Design review of a minibinder for a RimI-like enzyme

The target is a ribosomal protein S18 acetylase RimI-like enzyme from Mucilaginibacter, and the sequence may represent one domain of it: MTGLHIREFKEDDSHVLRDIYLISRTQTFTWFDTSEYKVDDFDKDTQGEHILVADYDGAVIGFISCWLPDNFIHHLFVHPAYVQQGVGKVLLNAAIATLHRPVTLKCLIHNENAVAFYRSQGWQIVERGQGKSGDYYLMDLL

Its site spans several strands and the helices and loops around them. The starting binder is a helical miniprotein of 69 residues: QRNRPLTAVEFVVEQAGSSAEEIRAGIERHIAEPETARQRDAFEQLLPLFEAEGPEFFREKAEALQQIQ

Co-folded model of the target and the binder:
């Protein structure tokens, strides 16, 4: 995708990332009620995390947020208008390059497209857990 | 029962209601007596986050870390 590069988060990005986080999660999580999601959930959910953004010709179109102590990828979201164009893979590879392996993440089992995506990228299922929004896989990349 | 070393995220979630003193002592214990080198490194990174943000961050972060994609 010509014109796409990955860079460090800047505070000026917050307003667009708040929108991406809200819109993407609302459209993705169709199996439970998301009507209470708020714009500032992004700030709360990513506090203290390391964030990389996808910059497409000056427009921020996605992000990946990492909990560094565990080399844990907490969130990966791409704006719905840009999904299935390789942006998620470029974000994921950029985050992996900055982390220490093994890298881990959790993914809701019902988020079937995301589970399939991570498996296509070489991630493996380590175990299942029960979460507030449903059962999840713990996945790792060795 | 846990069949693998405790992670920093699991510690944050488990200790969300604990006092600042209890949280610091727990972090320091995992640095001093780690199950693995990886666990020590995780808790060494967690300590400055706790010192900078304090126990209110820990409670809020415990909830935030339960948000799963």
């Amino acid at each position: 995708m010509t014109g796409l590069h990955i860079r460090e988060f800047k505070e000026d990005d917050s307003h667009v990332l708040r929108d991406i986080y809200l819109i993407s999660r609302t459209q993705t999580f169709t199996w439970f009620d998301t009507s209470e999601y708020k714009v500032d959930d992004f700030d709360k959910d990513t506090q203290g995390e390391h964030i990389l953004v996808a910059d497409y010709d000056g427009a921020v179109i996605g992000f990946i947020s990492c909990w560094l102590p565990d080399n844990f990828i907490h969130h990966l979201f791409v704006h719905p208008a840009y999904v299935q164009q390789g942006v998620g893979k470029v974000l994921l590879n950029a985050a992996i390059a900055t982390l220490h392996r093994p890298v881990t993440l959790k993914c809701l089992i019902h988020n079937e497209n995301a589970v399939a995506f991570y498996r296509s990228q070489g991630w493996q299922i380590v175990e299942r857990g029960q979460g507030k929004s449903g059962d999840y896989y713990l996945m790792d990349l060795l | 029962q846990r069949n693998r070393p405790l992670t920093a995220v699991e510690f944050v979630v488990e200790q969300a209601g604990s006092s600042a003193e209890e949280i610091r002592a727990g972090i320091e214990r995992h640095i001093a007596e780690p199950e693995t080198a990886r666990q020590r490194d995780a808790f060494e990174q967690l300590l400055p986050l706790f010192e900078a943000e304090g126990p209110e961050f820990f409670r809020e972060k415990a909830e935030a870390l339960q948000q799963i994609q």

On the target, the strands supply W67, F72, H74 and L108, the helices D45, D70 and Y118, and the loops Q47, E49 and K132. Nothing here has been measured, and every structure and outcome comes from computational prediction. Each variant is built on the running best, initially the starting design, and compared with it.

The first variant combines V12T, K61Y and Q67R, and is predicted to diminish binding sharply. In the starting design, binder V12 and K61 rest against target W67, with K61 also forming a salt bridge to target E49 and hydrogen bonds to the backbone of D45 and Q47. Binder Q67 contacts target D45 and H74. The variant cannot be placed reliably. Tyrosine cannot replace the salt bridge, but no single mutation can be blamed.

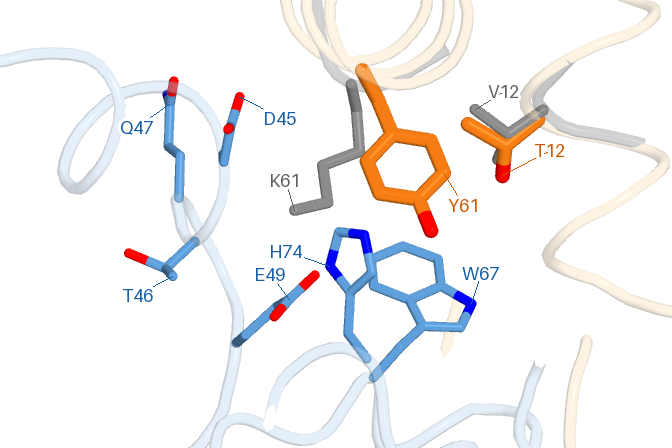
K61Y and V12T are laid onto the earlier pose near target D45, E49 and W67, with old side chains gray, new ones orange and target residues blue. Here and below, any dashes link polar atoms that lie close in one sampled model; a bond that most other predictions lack is treated as absent in the text.

Q69E, at the binder's C-terminus, brings a large predicted loss. The glutamine makes a backbone hydrogen bond with target L108, and both touches and hydrogen-bonds to Y118. Glutamate gives these up and lies against target R25, F29 and F77, which suggests that the original niche accepts a negative charge poorly.

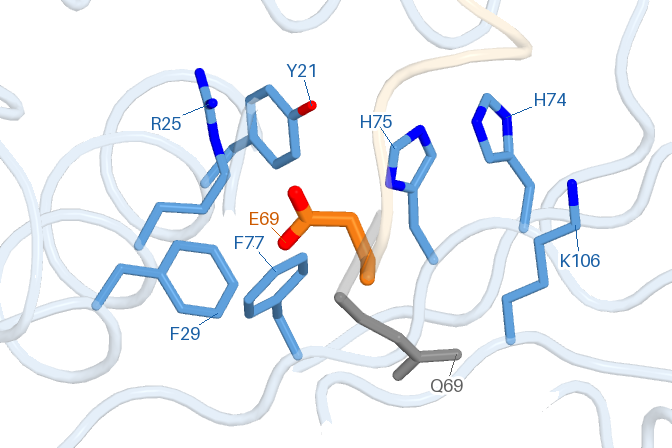
Q69E is shown with target R25, F29 and F77.

With A64G, in binder helix 4, the modelled interaction gets much weaker. The backbone hydrogen bond to target H74 survives, but the packing against D45 goes with the methyl group. Glycine may also loosen the helix that leads into the binder's tail.

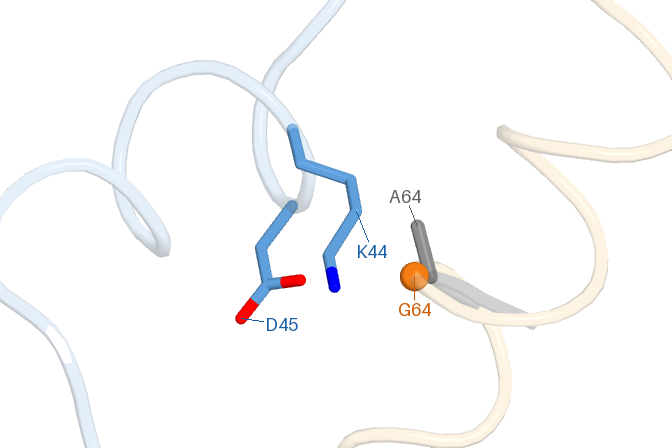
A64G is shown beside target K44 and D45.

P34A, in a binder loop, is predicted to boost binding and becomes part of the running best. Neither residue holds a contact with the target, yet binder V9 now packs against target W67, D70 and F72. The effect appears indirect, perhaps because removing proline lets the helices settle differently.

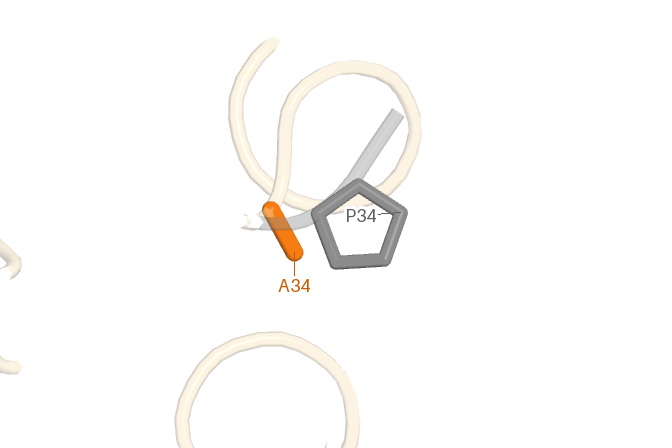
P34A is shown with no target residue near enough to draw.

E63L, in helix 4, gives a predicted loss. The binder's glutamate forms a salt bridge with target K132, whereas leucine finds no lasting partner. The missing bridge is the visible change, though it need not be the cause.

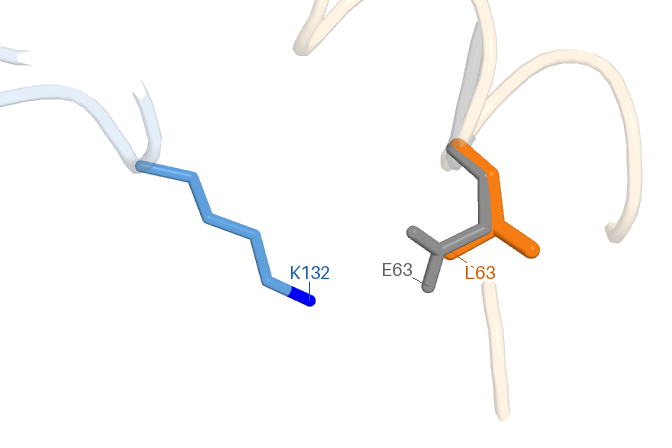
E63L is shown with target K132.

Together, E60Q, L65Q and Q69E make the modelled interaction far weaker. The binder adopts a different pose, in which its residue 65 leaves target W67 and H74 for Y21 and H75, and its terminus trades target L108 for Q84. Binder residue 60, formerly just grazing target Q47, now engages D45 and H74. Q69E is harmful alone and plausibly contributes.

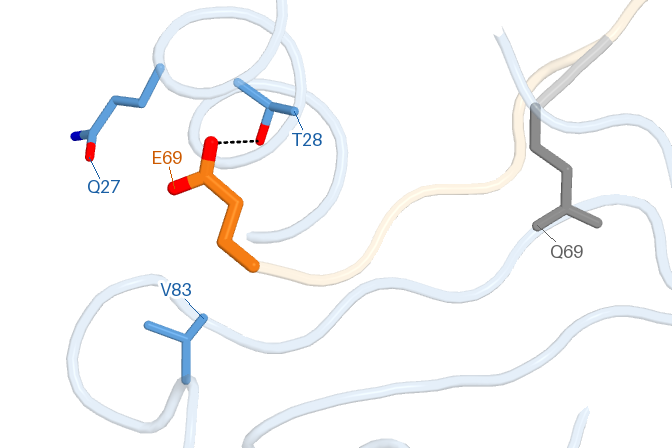
Q69E is shown near target Q27, T28 and V83, with the old binder laid onto the new pose.

L65Q by itself is predicted to diminish binding greatly. The binder's leucine covers target W67 and H74, while glutamine lies against H75. The pose shifts, and binder V9 loses its packing with target D70 and F72. A nonpolar side chain against these rings seems to keep helix 4 in register.

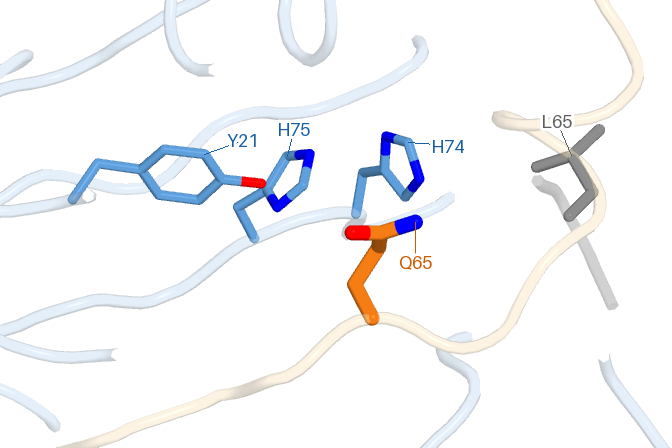
L65Q is shown near target Y21, H74 and H75, with the old binder laid onto the new pose.

Q69M leaves predicted binding about the same and is not carried forward. Methionine keeps the backbone bond to target L108 and nestles among H74, H75, L76, F77, L105 and Y118. This broader packing may offset the lost hydrogen bond to Y118.

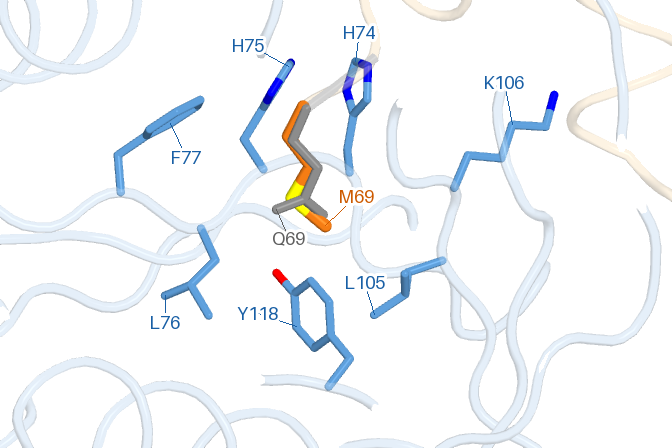
Q69M is shown among target H74, F77, L105 and Y118.

The modelled interaction gets weaker with F57T, in helix 4. The binder's phenylalanine spans target Q47, G48 and W67, but threonine scarcely reaches Q47. Binder L49 also loses target W67, and binder K61 its bond to the target D45 backbone, so the ring probably supports its neighbours too.

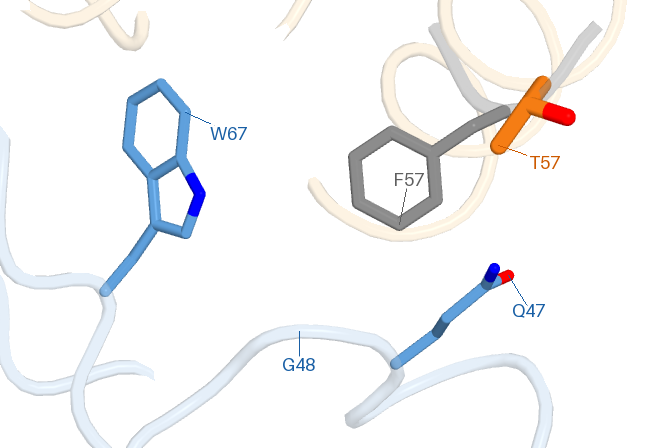
F57T is shown with target Q47, G48 and W67.

V9L, in helix 1, makes little predicted difference, and valine stays. Leucine retains the packing against target W67 and F72 and the backbone hydrogen bond to D70, although it no longer packs against D70. Either aliphatic side chain appears to suit this aromatic patch.

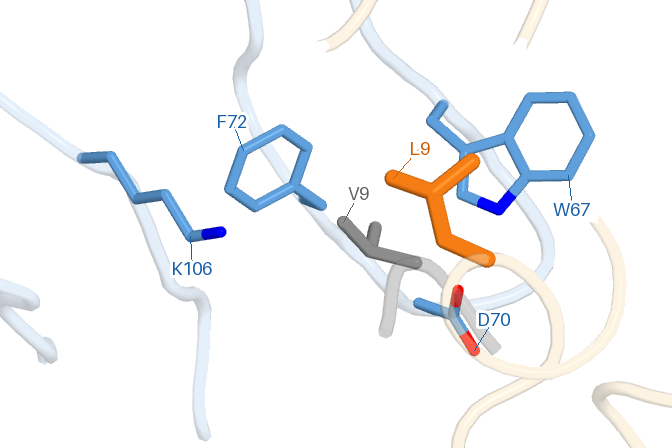
V9L is shown with target W67, D70 and F72.

Q69F produces a large predicted loss. The binder's terminus leaves target L108 and Y118 to sit among Y21, R25, F29, H75 and F77, with a backbone hydrogen bond to N111. Since methionine is tolerated and glutamate is not, the original niche seems to need a side chain that is both flexible and uncharged.

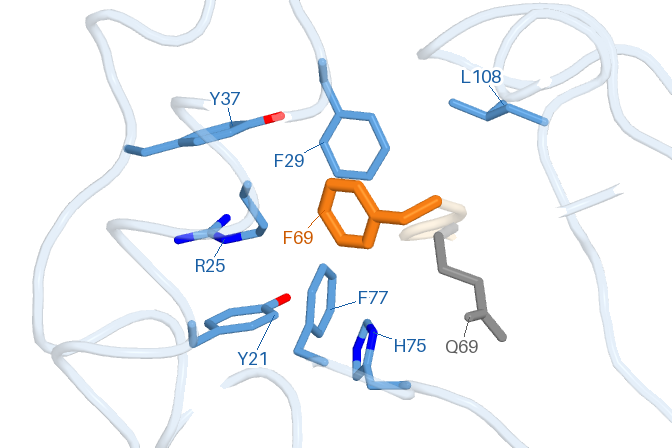
Q69F is shown with target Y21, F29, F77 and L108.

With L46M, in helix 3, the modelled interaction is essentially unchanged, so leucine remains. It touches target W67 and P69, while methionine touches only P69. That W67 contact may be dispensable because other binder residues still surround the ring.

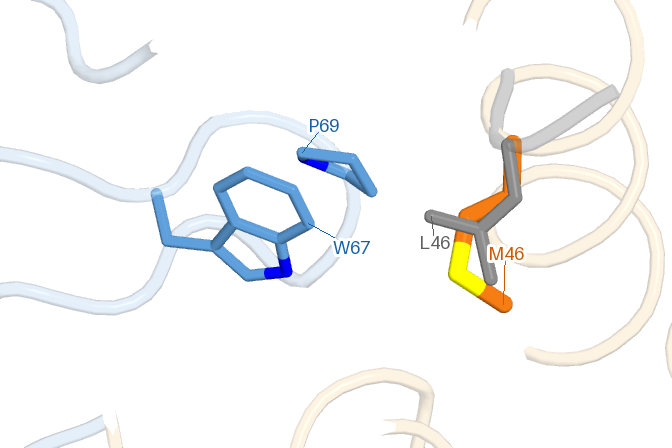
L46M is shown beside target W67 and P69.

E63I has no appreciable effect on predicted binding and is not kept. Like leucine at this position, isoleucine loses the salt bridge to target K132 and makes no stable contact in its place. The bridge therefore looks optional, and the contacts do not explain why leucine fares worse.

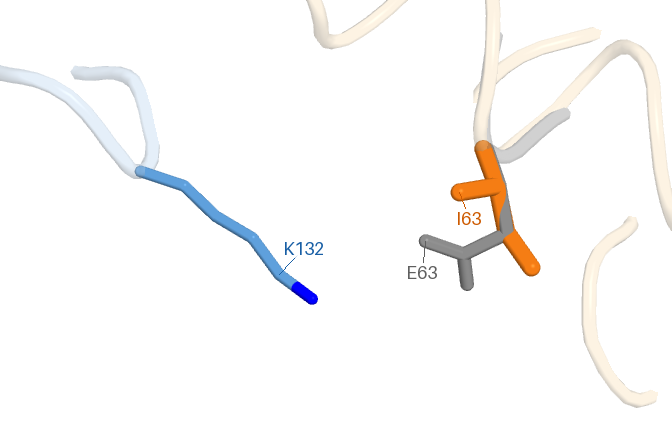
E63I is shown with target K132.

Combining A8H, L65H and Q66Y is predicted to diminish binding severely. In the running best, the backbone of binder A8 bonds to target D70, binder L65 covers target W67 and H74, and binder Q66 leans on target K132. No dependable pose emerges for the variant. A more polar residue at 65 is a reasonable suspect, but the added bulk at 8 or 66 could also matter.

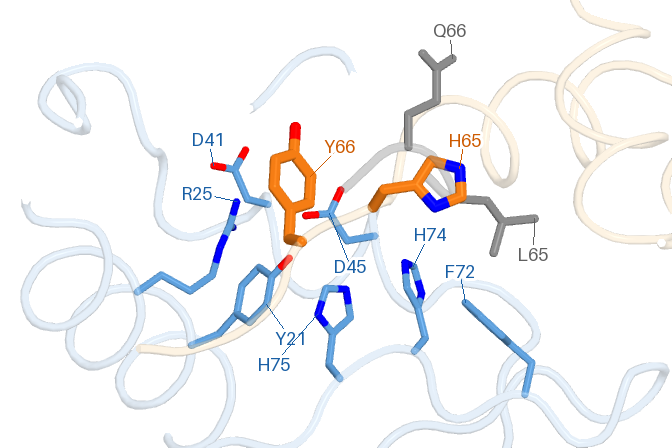
Q66Y and L65H are laid onto the earlier pose near target Y21, F72, H74 and H75.

Combining A8S, Q15M and L65F gives a predicted gain, and this variant becomes the running best. Binder S8 keeps the backbone bond to target D70 and adds side-chain hydrogen bonds to W67 and D70. Binder F65 meets target W67 and H74 as leucine did, now with an aromatic face. Binder residue 15 has no persistent contact before or after, while binder R38 gains a bond to the target H100 backbone. The hydroxyl and the ring are both plausible contributors, but neither is isolated.

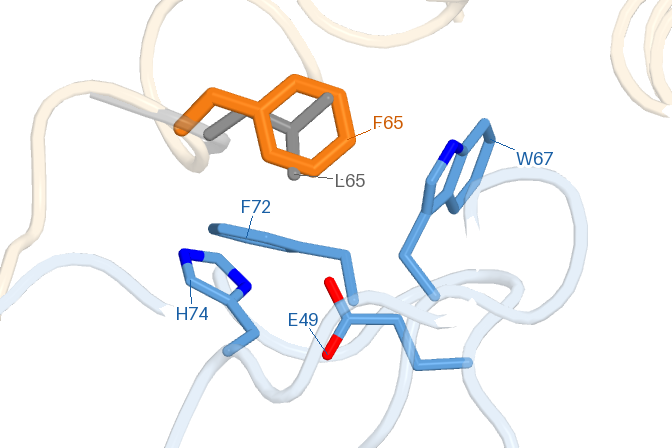
L65F is shown with target E49, W67, F72 and H74.

After F65Q, the modelled interaction gets weaker. Packing against target W67 and H74 gives way to glancing contact with E49, F72 and H74. Binder K61 and A64 also lose their hydrogen bonds to target D45 and H74, respectively. As with L65Q, this points to a need for nonpolar bulk here.

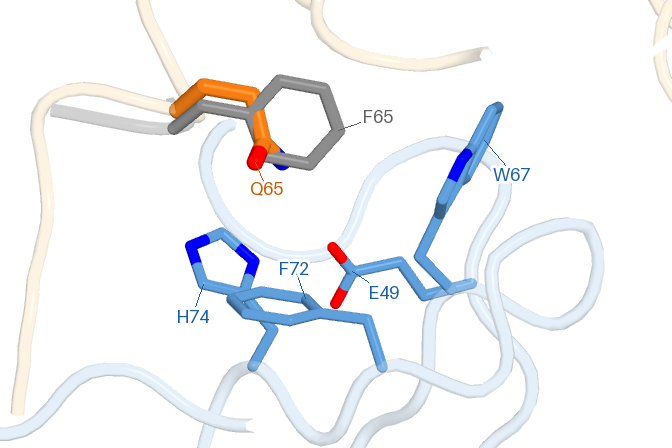
F65Q is shown with target E49, W67, F72 and H74.

E28K, in helix 2, leaves predicted binding much as it is and is not adopted. Neither side chain engages the target consistently, which probably explains why the charge reversal is tolerated.

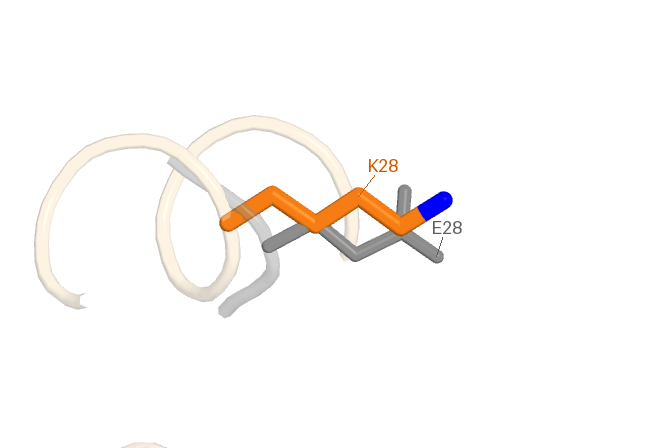
E28K is shown with no target residue near enough to draw.

The best design overall carries A8S, Q15M, P34A and L65F, and is predicted, in a confidently modelled pose, to bind more strongly than the start: QRNRPLTSVEFVVEMAGSSAEEIRAGIERHIAEAETARQRDAFEQLLPLFEAEGPEFFREKAEAFQQIQ

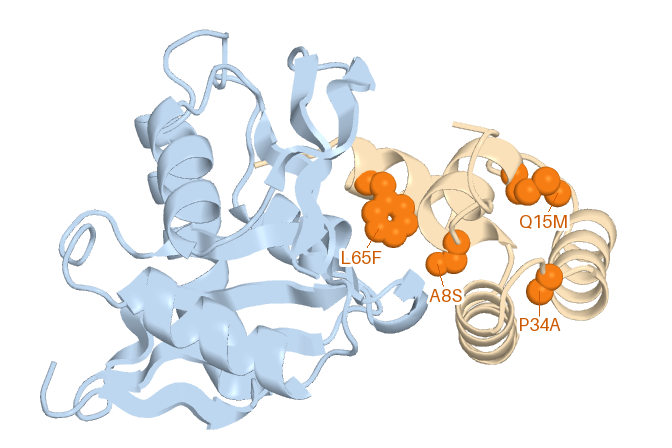
The final complex shows the target in pale blue and the binder in pale orange, with side chains that differ from the start as orange spheres.

For this target, the predictions favor a binder that covers W67, F72 and H74 with nonpolar side chains: leucine or phenylalanine at binder position 65, phenylalanine at 57, and valine or leucine at 9. Polar contacts border that patch, from binder S8 to target W67 and D70, and from binder K61 to target E49, though neither position is varied alone. Alanine is favored over glycine at binder position 64 and over proline at 34. The binder's tail does best with a flexible, neutral glutamine or methionine at 69, keeping its backbone bond to target L108.

The predictions disfavor glutamine at binder position 65, shrinking 57 to threonine, leucine at 63, and glutamate or phenylalanine at 69. Where the tail or helix 4 is displaced, the new contacts do not make up for the predicted loss.